Scientist: How does an antibody grip a site made largely of loops, where exposed backbone and small hydrophobic patches lie among charges of both signs? The target is a bacterial DUF433 domain-containing protein.

Its sequence is: MAGREGLLRRITVNPAVFQGKPTICGLRIKVENVLALLEQGATVQEILEEYPDLEPDDIRACVAYARCLVANEELSEVRLEATR

The starting antibody Fv is: VH: EVQLVESGGGLVQPGGSLRLSCAASGFTFGNFLMNWVRQAPGKGLEWVGEINLKLRRGTTHYAESVKGRFTISRDDSKNSLYLQMNSLKTEDTAVYYCARDIVGSPLASETELREYPWGQGTTVTVSS VL: DIVMTQTPLSLSVTPGQPASISCKSSQSFVDSDADNYLNWVLQKPGQSPQRLIYELSNRDSGVPDRFSGSGSGTDFTLKISRVEAEDVGVYYCMQDVRRTTFGQGTKLEIK

A model of the two together, with the target as the first chain:
């Protein structure tokens, strides 16, 4: 089972993709879309049916990302938006 | 500066094979989904296929017109993208472009994420 | 597969006049902000394609403000407020919601 650092690598922030909202790396699926399905009571299997390109660890990555935000933790594995 | 340079095009007879290469420089190649796009003479752009980054296990997808005949691969250690074309048809005659998608890993720089570079193209002619 | 249909396929415009290109998708995109996956690409004569507009309405770097993109649902529009000679080429709408597909292209010429 992937550790939290490995899970957070699955999340990307790109200002040219969804105006910088967090997404799942290599996919055009927002973290918030997955979290919304979890909030609605969807099972992992139901989420994977809705988004067939997802893997189970992508769903865990969304939760890990949200946990880090709630805990005010540094997201060193996610490229934060920074300009020179 | 970001560069994509295609090579390997040429004249080939129907039923033949060619392997195209795309050499990448100026960015972290392994962090990006890559595309092949083609353009037949006097026609519009047609997506050929894609290959995702290593984190997504290099998953590929293909247009129906080439599925089963074309194979996309990548070598991140050589910053290179490949297109193996088998069982070529006259309909495959086109300029072939490689293009970097903006969908990348979290290790990509902000500058890399704002660019959508295309190569100059390499010409494949399939005729008797 | 999502099919992108452009109209017109050819457009001849007097310099200084506006131009408008329509793009229609065969399906509505997956969620309420799926419109943001629509892009516009320009291929000038003898050149490789280049992106003009990303995520419906955002101009790429160096793209003049006379170019604007809009739309919703399945109907999208690229407008050029005042066409200049350097704007000649073929314009494609492109979606990348799932895989990538292009419209047929609209050739812009100067009268």

Colleague: It needs to match shape, hydrogen bonding and charge together. All the structures and effects here are computed predictions, not measurements. HC and LC mark the antibody's heavy and light chains, each numbered sequentially.

Scientist: What happens with HC L55S, R57N and A108F together?

Colleague: HC Leu55 rests on target Cys25, HC Arg57 pairs with target Glu55 near the like-charged target Arg10, and HC Ala108 has no lasting contact. Predicted binding is essentially unchanged, so the parent stays. Serine loses the packing, asparagine only grazes target Glu55, and phenylalanine finds no partner. New packing elsewhere may offset the losses.

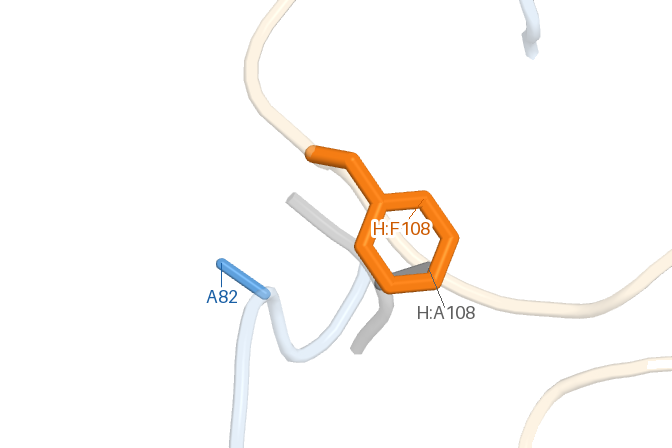
HC A108F near target Ala82, with the old binder laid onto the new pose, the old side chain gray, the new orange and the target blue. Throughout, dashed lines are the polar contacts of just the one model drawn; a bond that most other predictions lack is treated as absent in the text.

Scientist: And HC L53I?

Colleague: This CDR-H2 leucine also lies against target Cys25. The predicted effect is positive, and the mutant becomes the parent. Isoleucine only brushes that cysteine, but HC Val103 reaches target Leu27 and LC Asp35 pairs with target Lys30, so the benefit may be indirect.

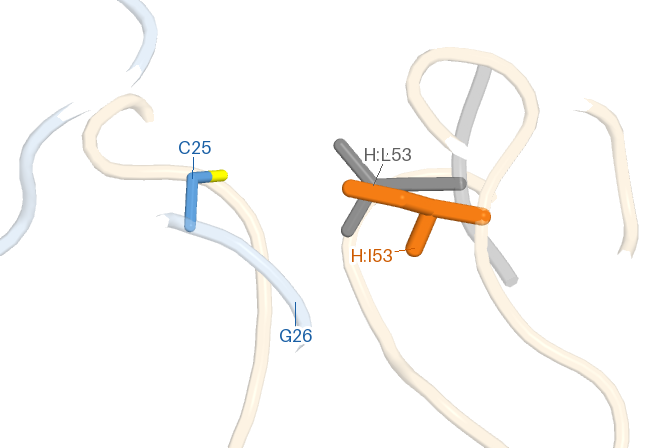
HC L53I beside target Cys25 and Gly26.

Scientist: What about HC P106M, in CDR-H3?

Colleague: The proline sits against target Thr12, Cys25 and Leu80. Replacing it is predicted to impair binding. Methionine contacts target Arg9 instead, and HC Ile102 loses its backbone hydrogen bond to target Asn14. Proline's rigid ring may help hold the loop in place.

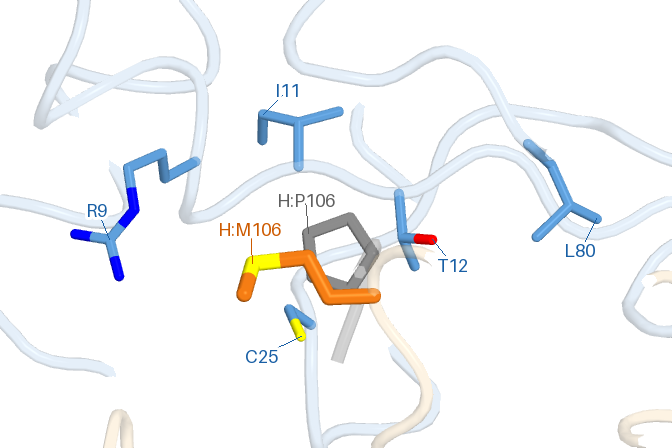
HC P106M with target Arg9, Thr12, Cys25 and Leu80.

Scientist: How does HC V103D fare?

Colleague: The valine nestles against target Gly26, Leu27 and Arg28. The calculation strongly disfavors this mutant. Its pose is too uncertain for contacts to be read, though burying a charge in a close-packed spot is plausibly costly.

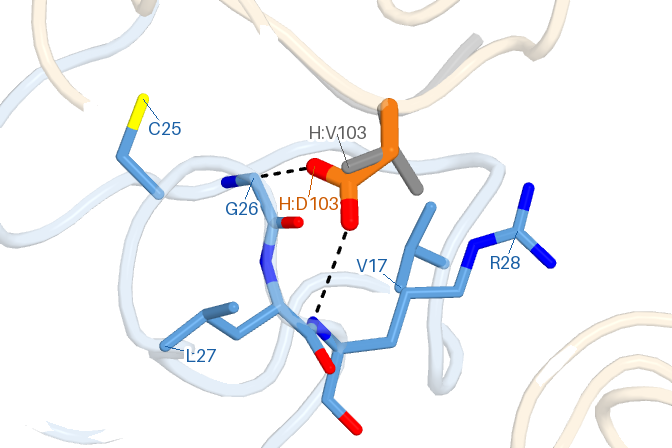
HC V103D near target Gly26, Leu27 and Arg28.

Scientist: And HC V103Q?

Colleague: Starting from the same valine contacts, the modelled interface deteriorates. The pose shifts, glutamine retains only target Arg28, and HC Ile102 loses its hold on target Asn14 and Val17. A longer, polar side chain seems to fit poorly even without a charge.

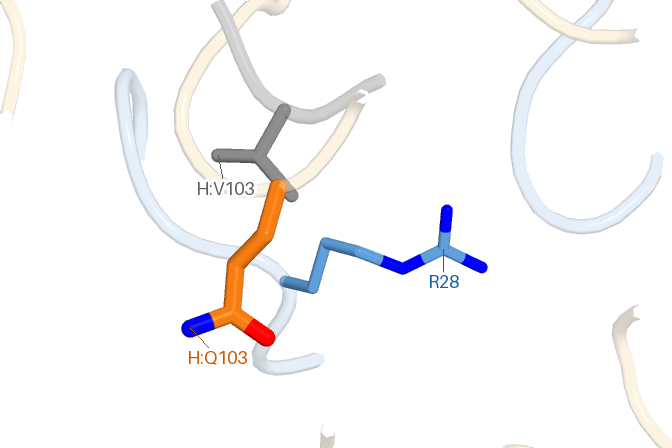
HC V103Q beside target Arg28, with the old binder laid onto the new pose.

Scientist: What about HC L107D and R114G with LC D33S?

Colleague: None of the old residues touches the target consistently in this parent. There is a large predicted gain, and all three mutations are carried forward. HC Asp107 forms a salt bridge with target Arg9, LC Ser33 hydrogen-bonds to target Lys30, and HC Gly114 skims target Asn14 and Ala16. The backbones of HC Gly104 and target Gly26 also form a hydrogen bond. Better polar pairing probably contributes, but no single mutation can take the credit.

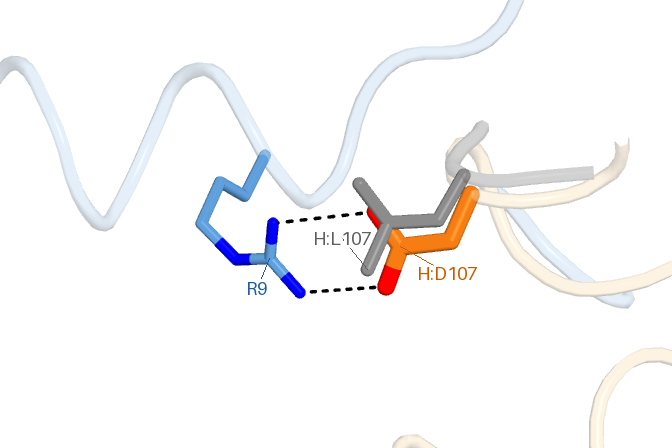
HC L107D beside target Arg9.

Scientist: What does LC S32R do?

Colleague: This CDR-L1 serine lightly touches target Asn33. The predicted effect is strongly negative. Arginine finds no stable partner, the pose moves, and HC Asn52 and Ile102 lose packing. A long, positive side chain may be hard to accommodate here.

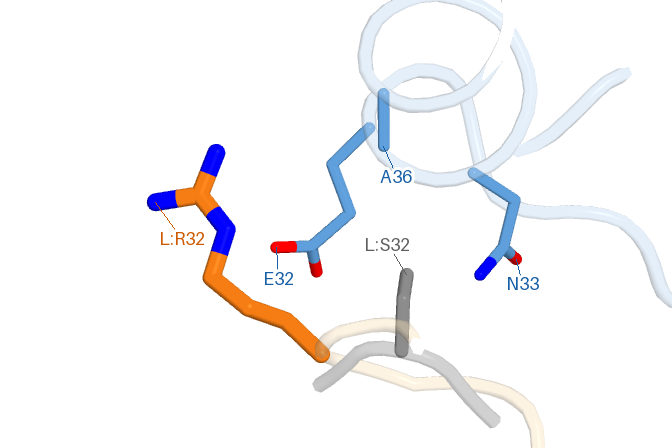
LC S32R near target Glu32, Asn33 and Ala36.

Scientist: Suppose HC I102W and V103D are combined with LC E55W?

Colleague: HC Ile102 contacts target Ala16 and Val17 and bonds through its backbone to target Asn14. HC Val103 meets target Gly26 and Arg28, while LC Glu55 touches target Val17 and hydrogen-bonds to the backbone of target Phe18. The modelled interface deteriorates sharply. HC Trp102 lies on target Val17, Leu27 and Arg28, HC Asp103 takes over the bond to target Asn14, and LC Trp55 meets target Phe18 without a hydrogen bond. CDR-H3 appears to slip out of register. HC V103D, already disfavored alone, may explain much of the loss.

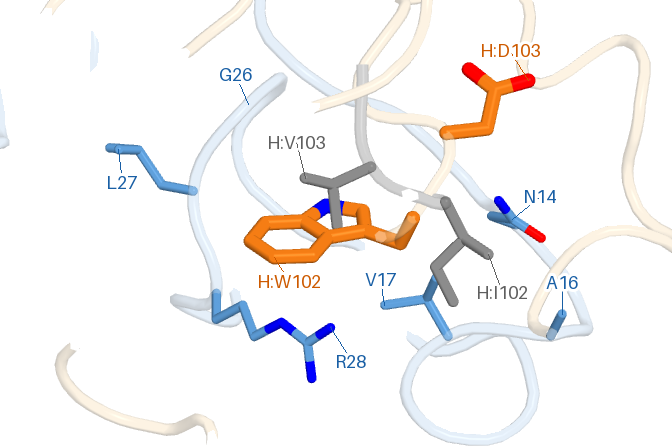
HC I102W and V103D with target Asn14, Val17, Leu27 and Arg28.

Scientist: And HC N52T, in CDR-H2?

Colleague: The asparagine fits against target Gly26 and hydrogen-bonds to its backbone. The predicted loss is large. Threonine makes no lasting contact, probably because its shorter, branched side chain cannot reach.

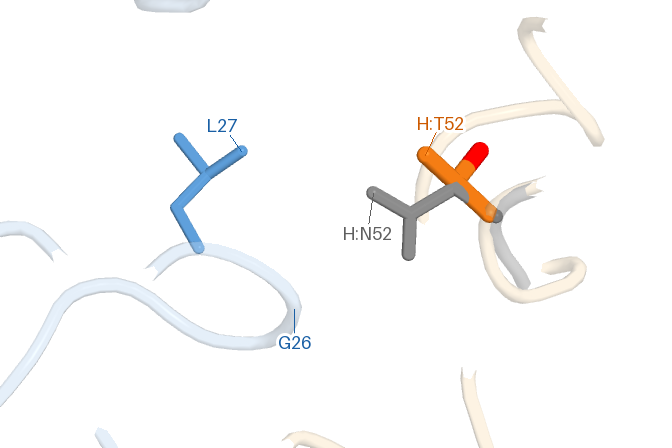
HC N52T beside target Gly26 and Leu27.

Scientist: What about HC N52G?

Colleague: It replaces the same partner of target Gly26 and is strongly disfavored by the calculation. Glycine loses that contact while the others persist, which points to the asparagine side chain itself.

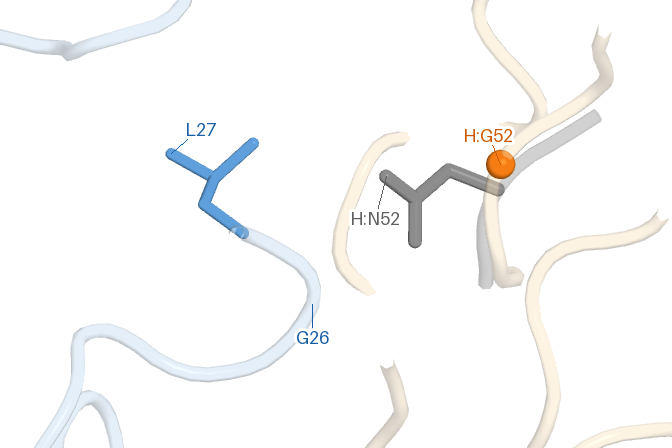
HC N52G beside target Gly26 and Leu27.

Scientist: How do HC D101Q and P106Y fare with LC E55Y?

Colleague: HC Asp101 forms a salt bridge with target Arg28, HC Pro106 touches target Cys25, and LC Glu55 engages target Val17 and the Phe18 backbone. The combination is predicted to impair binding severely. Glutamine hardly reaches the arginine, HC Tyr106 lies on target Thr12 and Arg79, and LC Tyr55 keeps packing but no hydrogen bond. Lost polar pairing is a likely cause, though the mutations cannot be separated.

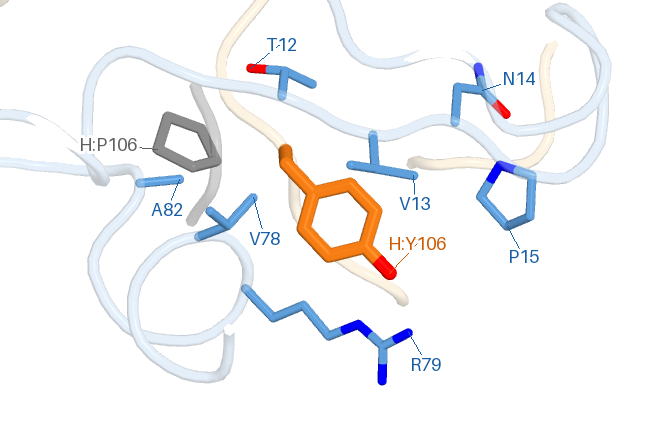
HC P106Y with target residues including Thr12 and Arg79.

Scientist: What happens with HC V103W?

Colleague: In this parent, valine rests on target Gly26 and Arg28. The predicted effect is negative. Tryptophan spreads over target Val17, Phe18, Leu27 and Arg28, but HC Ile102 and LC Asp96 lose some packing. Taken with the aspartate and glutamine mutants, this suggests the spot suits a side chain both compact and nonpolar.

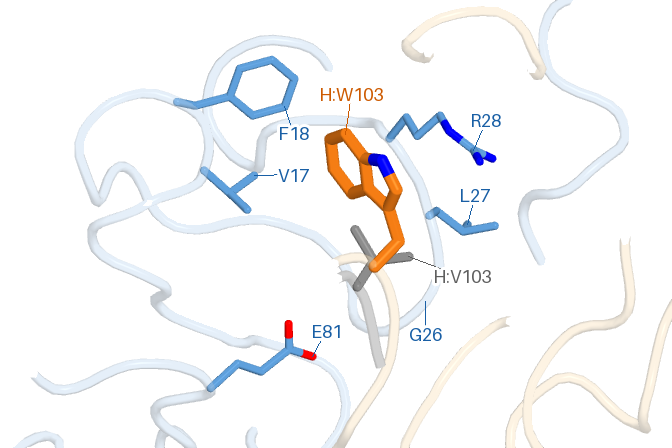
HC V103W among target Val17, Phe18, Gly26, Leu27 and Arg28.

Scientist: And LC F29L?

Colleague: This CDR-L1 phenylalanine has no regular target partner. The calculation favors the mutant, making it the parent. Leucine has no partner either, but LC Ser33 gains a hydrogen bond to target Glu32 and LC Asp35 settles against target Lys30. The smaller side chain may let the loop reposition.

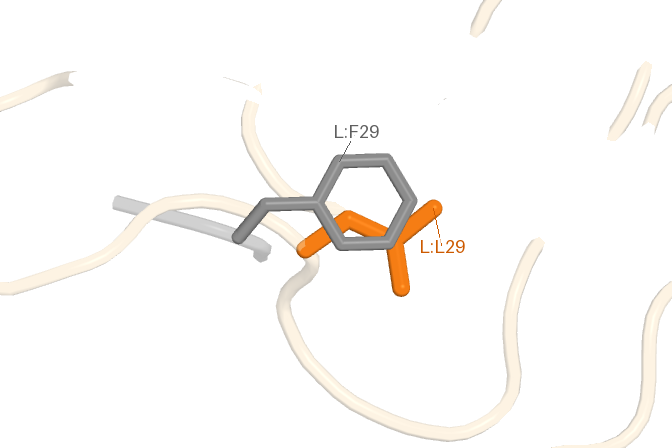
LC F29L, with no target residue close enough to draw.

Scientist: What does HC I102T do?

Colleague: Isoleucine here touches target Val17 and bonds through its backbone to target Asn14. The predicted effect is neutral, so isoleucine stays. Threonine keeps the backbone bond and trades the packing for a hydrogen bond to target Arg28, apparently an even exchange.

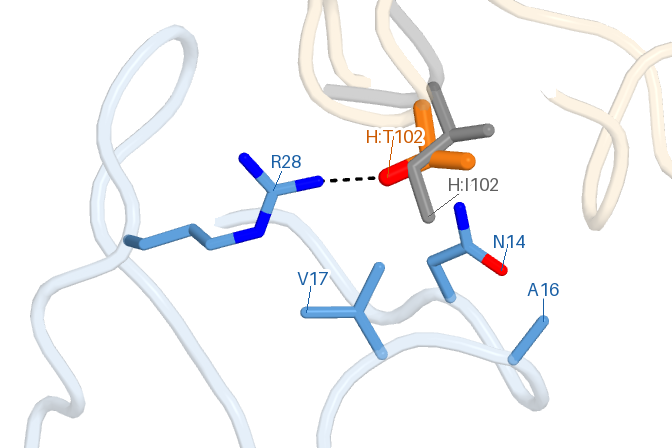
HC I102T with target Asn14, Ala16, Val17 and Arg28.

Scientist: What about HC N52G in this parent?

Colleague: Asparagine still bonds to the backbone of target Gly26. Again there is a large predicted loss. Glycine offers no contact, and added packing between HC Val103 and target Leu27 seems unable to compensate.

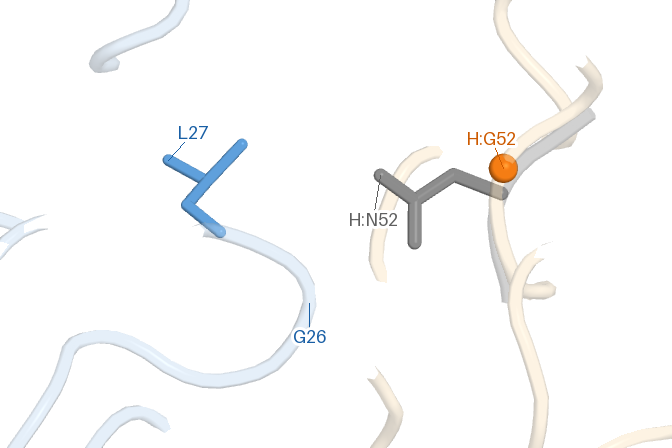
HC N52G near target Gly26 and Leu27.

Scientist: How does HC S109P fare?

Colleague: This CDR-H3 serine makes no sustained target contact. The mutation is predicted to improve binding and is kept. Proline adds no contact, so the contacts do not explain the gain. It might stiffen the loop in a useful shape.

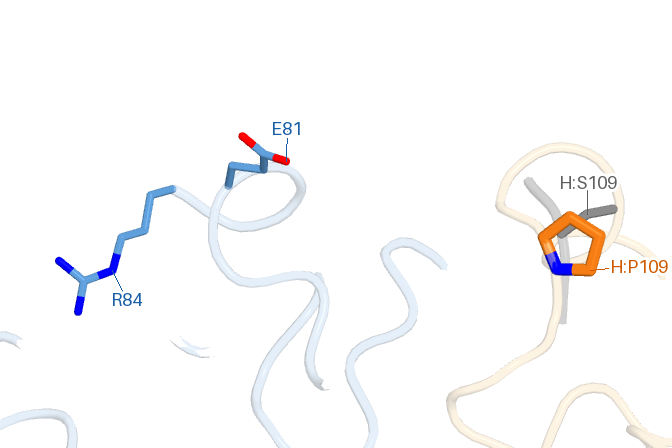
HC S109P near target Glu81 and Arg84.

Scientist: And HC E115I?

Colleague: This CDR-H3 glutamate sits away from the target. The modelled interface deteriorates greatly. Isoleucine also stays clear, yet HC Arg56 and Pro106 lose some packing, and LC Ser33 loses its hydrogen bond to target Glu32. The glutamate may support the antibody's own loop structure.

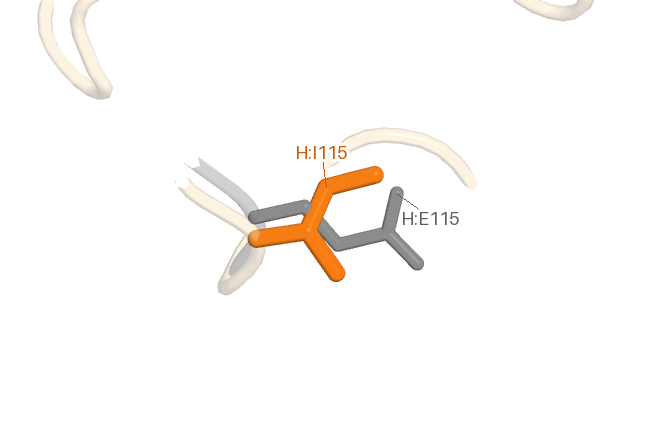
HC E115I, with no target residue close enough to draw.

Scientist: What about HC D107F and L113D with LC E55V?

Colleague: HC Asp107 pairs with target Arg9, while HC Leu113 and LC Glu55 have packing and hydrogen bonds with target Asn14 and Phe18, respectively. The calculation heavily disfavors the mutant. In a shifted pose, phenylalanine meets target Arg84, aspartate grazes target Ala16, and valine keeps only packing against target Phe18. The lost polar links probably matter, but each mutation's share is unknown.

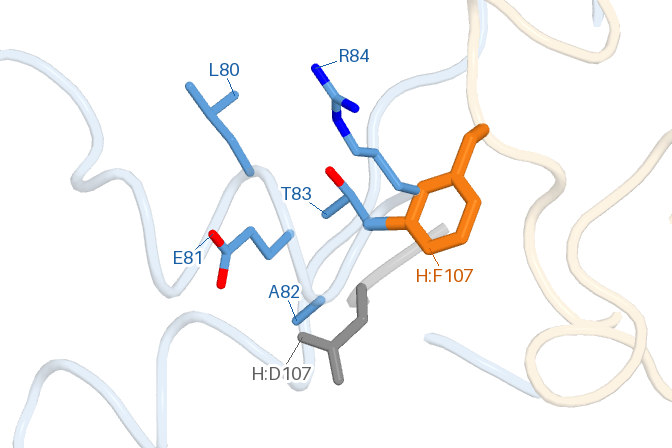
HC D107F near target Leu80 through Arg84, with the old binder laid onto the new pose.

Scientist: Which design ranks highest overall?

Colleague: The one carrying HC L53I, L107D, S109P and R114G with LC F29L and D33S. Its predicted binding is far better than the starting design's, and its interface is modelled with confidence.

Its sequence is: VH: EVQLVESGGGLVQPGGSLRLSCAASGFTFGNFLMNWVRQAPGKGLEWVGEINIKLRRGTTHYAESVKGRFTISRDDSKNSLYLQMNSLKTEDTAVYYCARDIVGSPDAPETELGEYPWGQGTTVTVSS VL: DIVMTQTPLSLSVTPGQPASISCKSSQSLVDSSADNYLNWVLQKPGQSPQRLIYELSNRDSGVPDRFSGSGSGTDFTLKISRVEAEDVGVYYCMQDVRRTTFGQGTKLEIK

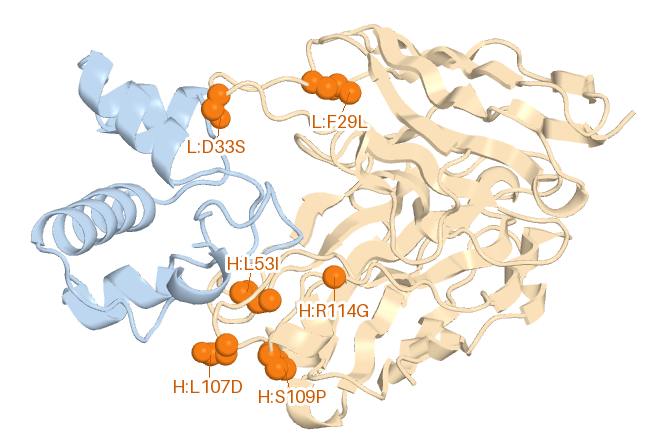
The whole final complex, with the target pale blue, the binder pale orange and side chains that differ from the start as orange spheres.

Scientist: So what does this target want from a binder?

Colleague: The predictions favor a core around target Gly26 to Arg28, with HC Asn52 bonding to the backbone and a compact, nonpolar HC Val103 alongside. In the favored design, HC Asp101 and LC Asp96 pair with target Arg28, HC Asp107 pairs with target Arg9, LC Glu55 bonds to the backbone of target Phe18, and small polar LC Ser32 and Ser33 meet the region from target Lys30 to Asn33. Most of those pairings are not tested singly. HC position 102 accepts isoleucine or threonine, both keeping the backbone bond to target Asn14.

The calculation also favors HC Ile53, Pro106, Pro109 and Glu115 and LC Leu29, possibly for loop shape. It argues against shortening HC Asn52, putting polarity or bulk at HC 103, placing arginine at LC 32, or trading several polar partnerships for hydrophobic contact.